# Nanobody mutants against a Bacillus fascin-like protein

The target was a fascin-like domain-containing protein from *Bacillus*.

Target sequence: MYNSLNTYNQSPQDRLEYEHVYRQFKVISIRDDAGKYANAEGGWLFTNRDAVGSWESFTLIPITWESGNKYALRAANNNFVSADYGSGGGLVANRIWIGPQEQFTFQPVNIGGRRKFVIISSNGKYVSADHKKNNQLIADRNAVGPWEQFDIYGL

Starting nanobody, numbered sequentially along its chain: DVQLVESGGGLVQPGGSLRLSCAASGFTFSDVAMSWFRQAPGKEREFIGAIRTSDGSTYYAVSEKGRFTISRDNSKNTLYLQMNSLRPEDTAVYYCAALIIQAGGGILFVFIYWGQGTLVTVSS

Computed backbone of the complex, before any changes:
Amino acid sequence: MYNSLNTYNQSPQDRLEYEHVYRQFKVISIRDDAGKYANAEGGWLFTNRDAVGSWESFTLIPITWESGNKYALRAANNNFVSADYGSGGGLVANRIWIGPQEQFTFQPVNIGGRRKFVIISSNGKYVSADHKKNNQLIADRNAVGPWEQFDIYGL
Amino acid sequence: DVQLVESGGGLVQPGGSLRLSCAASGFTFSDVAMSWFRQAPGKEREFIGAIRTSDGSTYYAVSEKGRFTISRDNSKNTLYLQMNSLRPEDTAVYYCAALIIQAGGGILFVFIYWGQGTLVTVSS
């Protein structure tokens, strides 16, 4: 019998497939280098808001079944944010499940004594607030410049 | 105890159809994410698609374009996968899964539960 080890082990093997991690889920906001907040109101993420409301608030969900510091982001519509590689890596809050495209690394960096964050998609690309594409958040950069450095509040 | 039990697998001819079921128990079925995966011999487990049970909205992997339909019946705690126009490359063990997020005292955690799988063989 596959027992209820910590209430959830139902895989075809008796191996441990999970790790219990009690983490405080945080509601965060993400602010680009121009001081604008990311929002998911239309599904796609753009950094074009001046204030934080529900669409600029994301639930940060730690991934318990992956090694490393991986997180999913849940938007106000209860969808997970995905780096949609079929559209060139645009970030979009339209996924029901958490797969690789819905997992991000938030890496702190120090810029002139200030703490910033770099956001990395599962394909190793940096997320950029692309000011030439109407401030769309896109996971398509190989290097970190100003458009790839974010303030993250609520951490 | 969370339990997911797939059924409906078997041998089917190319071009045929098959409906898989996943009976769920041990959690509130009407407000979760459910999904189907498959694993062909020697390959990694492949995502097919997911459904939000509360409103029936779905998301499919691009590779499954139009041949597979995910549905659920909340009154029976059952997830379905309708597979049409089956091909030999669809031969795999098919798994259902549940993504469950639990909250308590300001702490959330997430679990994925897997069924045992049901074998689908598409062959002449």

Every structure and binding outcome here came from prediction, with nothing measured by experiment.

## CDR2 beside the target's Asn79

The first mutant, with isoleucine in place of the binder's Arg52, was expected to be a much weaker binder than the starting design, which served as the reference. In CDR2, the arginine had hydrogen-bonded to the target's Asn79 and rested against its Ile96. Isoleucine cannot make that bond, which may explain why no reliable complex emerged.

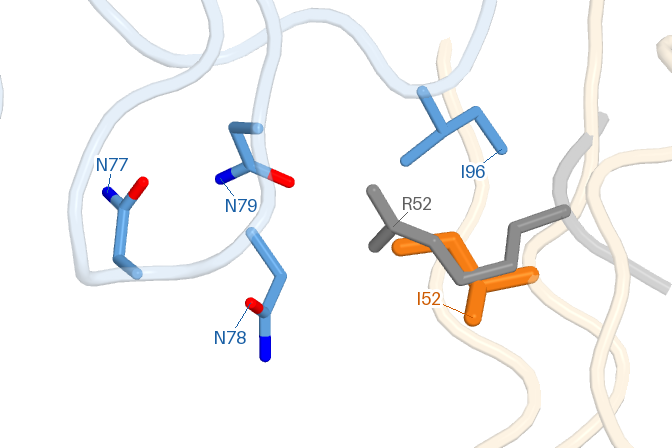
Isoleucine (orange) in place of the binder's Arg52 (gray), with target residues Asn77, Asn78, Asn79 and Ile96 (blue). Dashes in these pictures mark polar contacts in a single prediction; the text follows the consensus of the predictions, so the two can differ.

Serine in place of Arg52 was also predicted to impair binding severely, and the nanobody's placement was uncertain. Although serine can form hydrogen bonds, it was probably too short to reach the arginine's partners. Arg52 stayed.

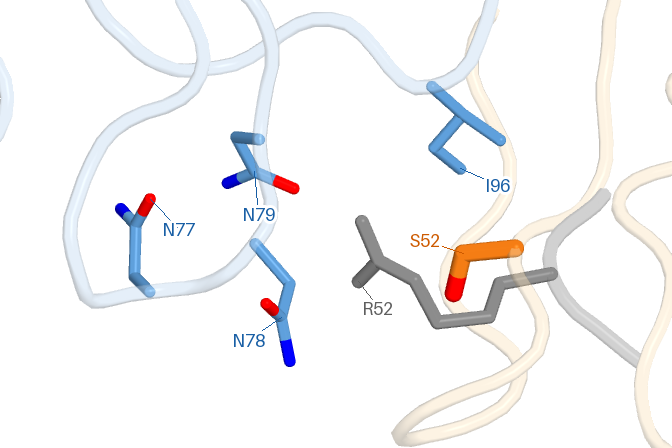
Serine in place of Arg52, overlaid on the reference pose, beside target residues Asn77, Asn78, Asn79 and Ile96.

## The middle of CDR3

Valine in place of the binder's Phe109 was predicted to improve binding, and this mutant became the reference. Phenylalanine had lain against the target's His20 and Tyr22, whereas valine found no consistent partner. The nanobody shifted, and its Phe111 also left His20. These losses did not explain the gain, though a smaller side chain may have let the loop settle more comfortably.

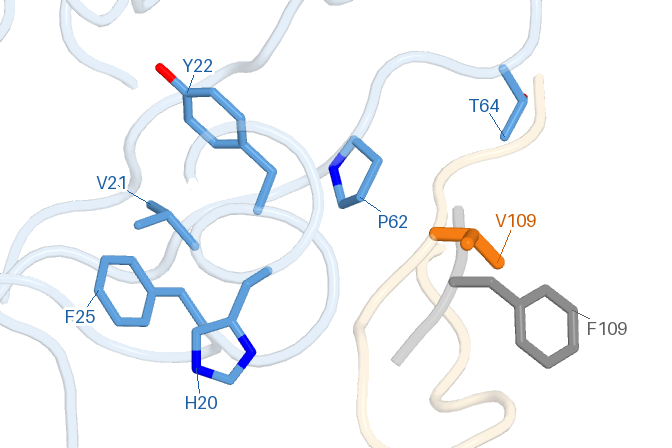
Valine in place of Phe109, with target residues including His20, Tyr22, Phe25, Pro62 and Thr64.

Valine in place of Gly104 left predicted binding essentially unchanged. Neither residue engaged the target consistently. Elsewhere, the binder's Val109 met the target's Pro62, while the target's Thr64 gained a backbone hydrogen bond with Val110 and a contact with Phe111. The binder's Ile101 lost the target's Phe80. The rearrangement brought no net advantage, and glycine was retained.

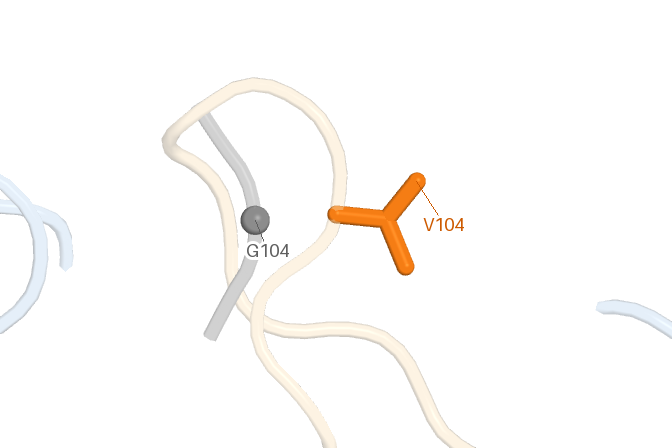
Valine in place of Gly104, with the earlier binder overlaid on the new pose and no target residue near enough to draw.

## Around the target's Trp97

With phenylalanine in place of Ser35 in CDR1, the nanobody was expected to be a far weaker binder. Serine had fitted against the target's Trp97, as had the binder's small Ala33, Ala50 and Ala97. The mutant gave no dependable bound structure, plausibly because the new ring took up space the tryptophan needed. The reference kept serine.

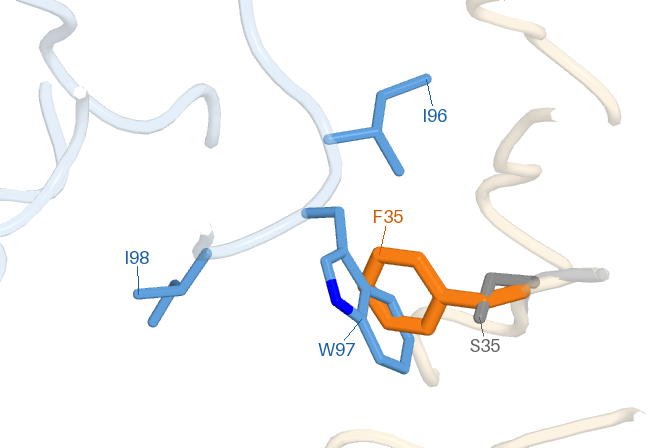
Phenylalanine in place of Ser35, overlaid on the reference pose, near target residues Ile96, Trp97 and Ile98.

Arginine in place of the binder's Ala97 was predicted to impair binding greatly and was dropped. This alanine, at the base of CDR3, had also touched the target's Trp97. A long, charged side chain probably crowded the same largely nonpolar pocket, although the mutant's model was too uncertain to show it.

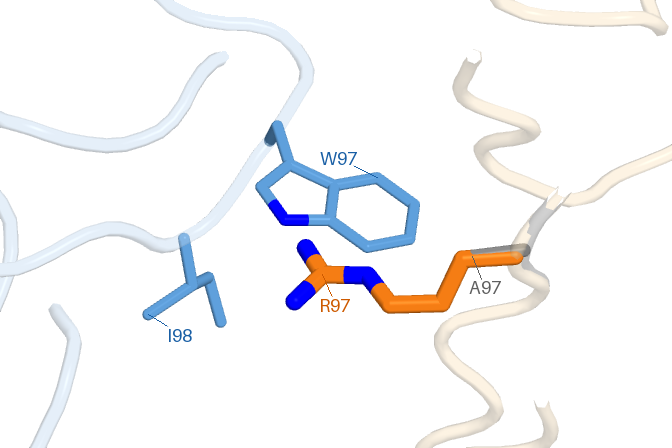
Arginine in place of the binder's Ala97, overlaid on the reference pose, near the target's Trp97 and Ile98.

## CDR3 along the target's Phe25 and Trp65

The mutant with threonine in place of Ile101 was expected to be a stronger binder and became the reference. Isoleucine had contacted the target's Ile61 and Phe80; threonine instead met its Phe25 as the nanobody moved. The binder's Tyr59, Leu108 and Val109 gained contacts with the target's Ile96, Gln24 and Pro62, respectively. The smaller, more polar residue may therefore have helped by allowing a better fit across the interface.

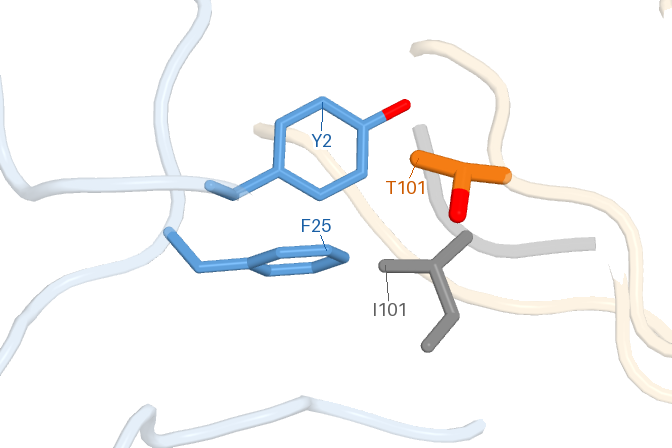
Threonine in place of Ile101, with the earlier binder overlaid on the new pose, near target residues Tyr2 and Phe25.

Phenylalanine in place of Val110 was predicted to impair binding sharply. Valine had nestled against the target's Ile61 and Trp65, while its backbone hydrogen-bonded to those of the target's Pro62 and Thr64. Such pairing requires the chains to lie close together, and a bulky ring may have forced them apart. No convincing complex was obtained, and valine remained.

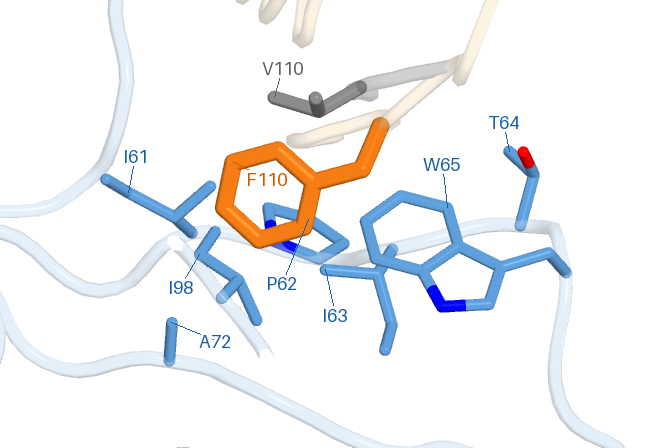
Phenylalanine in place of Val110, overlaid on the reference pose, with target residues including Ile61, Pro62, Thr64 and Trp65.

Putting glutamine in place of Ile112 gave a mutant expected to be a much weaker binder, so the reference stood. Isoleucine had bridged the target's Trp65 and Trp97, but the mutant could not be placed reliably. A polar amide was presumably a poor substitute for hydrocarbon between these rings.

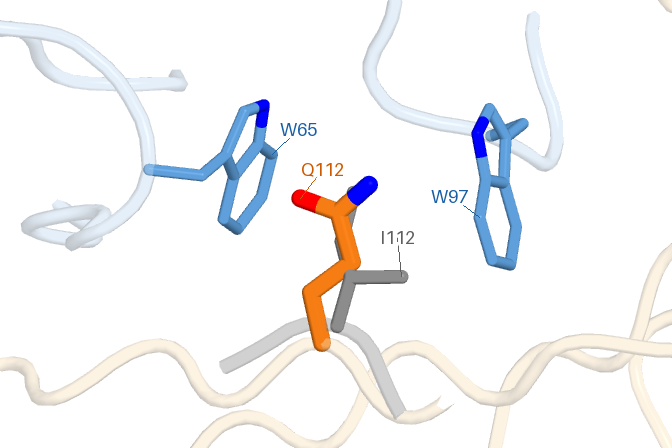
Glutamine in place of Ile112, overlaid on the reference pose, beside the target's Trp65 and Trp97.

## CDR2 and the target's Asn78 and Asn79

Threonine in place of Arg52 was predicted to impair binding heavily and was not kept. In this reference, arginine touched the target's Asn78 and Ile96 and hydrogen-bonded to Asn79 and the Asn78 backbone. Like isoleucine and serine, threonine left the bound arrangement unresolved. Together, these mutants suggested that the position needed both reach and hydrogen-bond donors.

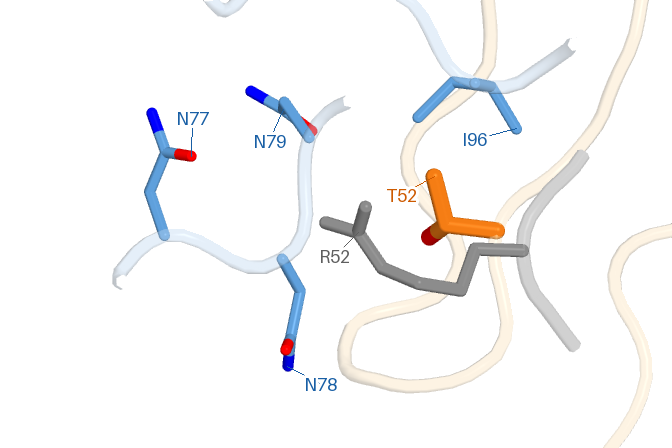
Threonine in place of Arg52, overlaid on the reference pose, beside target residues Asn77, Asn78, Asn79 and Ile96.

## CDR1 and the C-terminal side of CDR3

Aspartate in place of Ser30, together with serine in place of Phe111, was predicted to improve binding, and both mutations entered the reference. Position 30, in CDR1, had no lasting contact with the target before or after. At position 111, a ring leaning on the target's Thr64 gave way to a hydrogen bond with it, a natural pairing for two small polar residues. That bond was a plausible source of the gain, but neither mutation was tested alone.

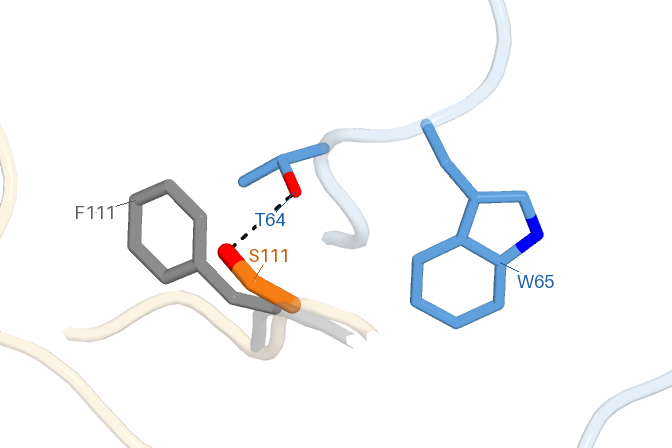
Serine in place of Phe111, beside the target's Thr64 and Trp65.

With glutamate in place of Ile112, a far weaker binder was expected, and isoleucine stayed. No trustworthy model of the complex emerged. Occupying isoleucine's position against the target's Trp65 and Trp97 would probably have meant stripping water from a charged group, which is costly.

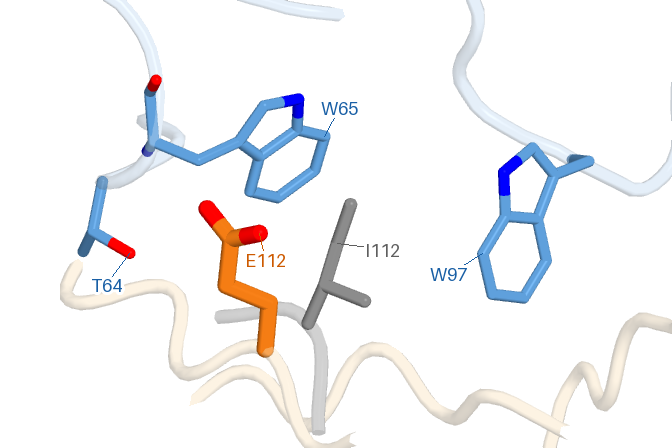
Glutamate in place of Ile112, overlaid on the reference pose, near target residues Thr64, Trp65 and Trp97.

Lysine in place of Ile112 was likewise predicted to impair binding severely and was discarded. Lysine can interact favorably with aromatic rings, yet it gave no credible arrangement against the two target tryptophans. With both charges and a neutral amide disfavored, the site appeared to need a nonpolar residue.

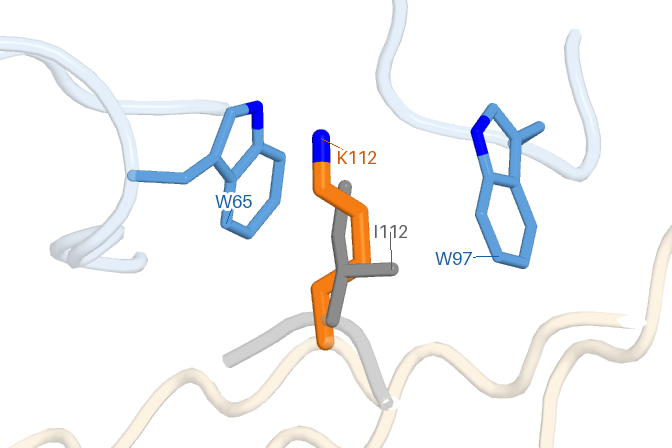
Lysine in place of Ile112, overlaid on the reference pose, beside the target's Trp65 and Trp97.

## CDR2 and CDR3 together

A mutant with glutamine in place of Tyr59 and leucine in place of Thr101 was expected to be a weaker binder, leaving the reference unchanged. In CDR2, glutamine preserved tyrosine's packing against the target's Arg95 and Ile96, but exchanged the hydrogen bond to Arg95 for bonds to the backbone of Asn94 and Ile96. Leucine lost threonine's contact with the target's Phe25 and only grazed its Ile61 and Arg74.

The nanobody also shifted. Its Val110 gained the target's Ile63 and Ile98 but lost Phe25, and its Arg52 and Leu108 stopped packing against the target's Asn78 and Gln24, respectively. Loosening around Phe25 may have mattered, but the effects of the two mutations could not be separated.

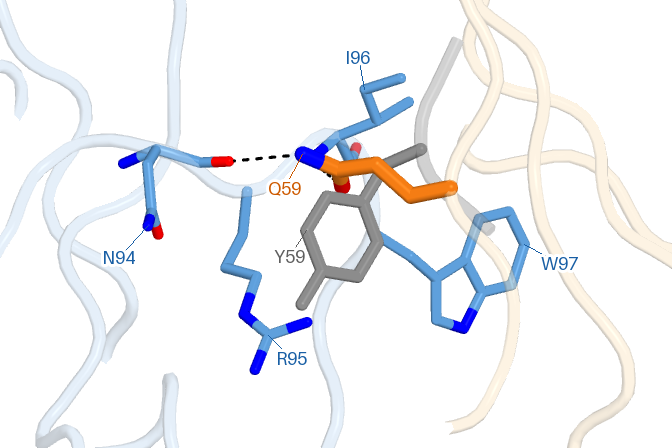
Glutamine in place of Tyr59, with target residues Asn94, Arg95, Ile96 and Trp97.

Combining threonine in place of Ser57 with valine in place of Ile112 was predicted to impair binding greatly, and neither was kept. Ser57, in CDR2, had only brushed the target's Ile96, while Ile112 had spanned its Trp65 and Trp97. Valine may have been too short to bridge the rings, or threonine's extra methyl group may have disturbed CDR2. Without a reliable structure or the single mutants, the cause remained open.

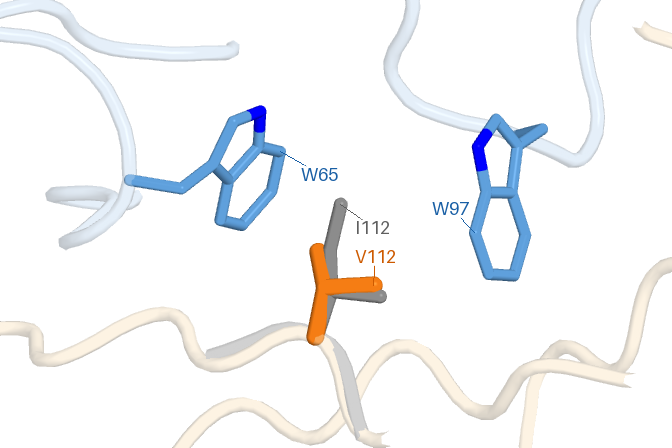
Valine in place of Ile112, overlaid on the reference pose, beside the target's Trp65 and Trp97.

## The interface as a whole

The best design carried aspartate in place of Ser30, threonine in place of Ile101, valine in place of Phe109 and serine in place of Phe111. It was expected to be a much stronger binder than the start, and its interface was modelled with confidence.

Its sequence: DVQLVESGGGLVQPGGSLRLSCAASGFTFDDVAMSWFRQAPGKEREFIGAIRTSDGSTYYAVSEKGRFTISRDNSKNTLYLQMNSLRPEDTAVYYCAALITQAGGGILVVSIYWGQGTLVTVSS

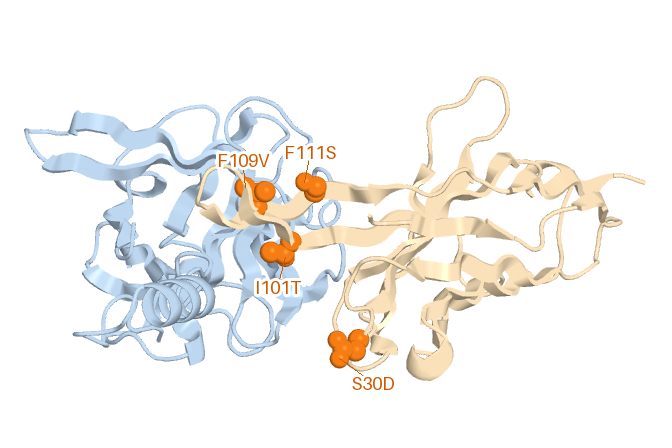
The whole complex, with the target pale blue, the binder pale orange and the side chains that differ from the start as orange spheres.

The predictions favored a binder that left room for the target's Trp97, with small residues at positions 35 and 97 in a pocket also lined by Ala33, Phe37, Phe47, Ala50 and Leu99. They favored isoleucine at 112 to span the two target tryptophans, and arginine at 52 to reach the target's Asn78 and Asn79. Nearby, the binder's Tyr59 hydrogen-bonded to the target's Arg95.

Along CDR3, compact side chains fared best: threonine at 101, valines at 109 and 110, where the loop paired with the target's backbone, and serine at 111, tested only alongside Asp30. The changes to avoid, by these predictions, were bulk at 35, 97 or 110, shorter side chains at 52, and polar or charged residues at 112.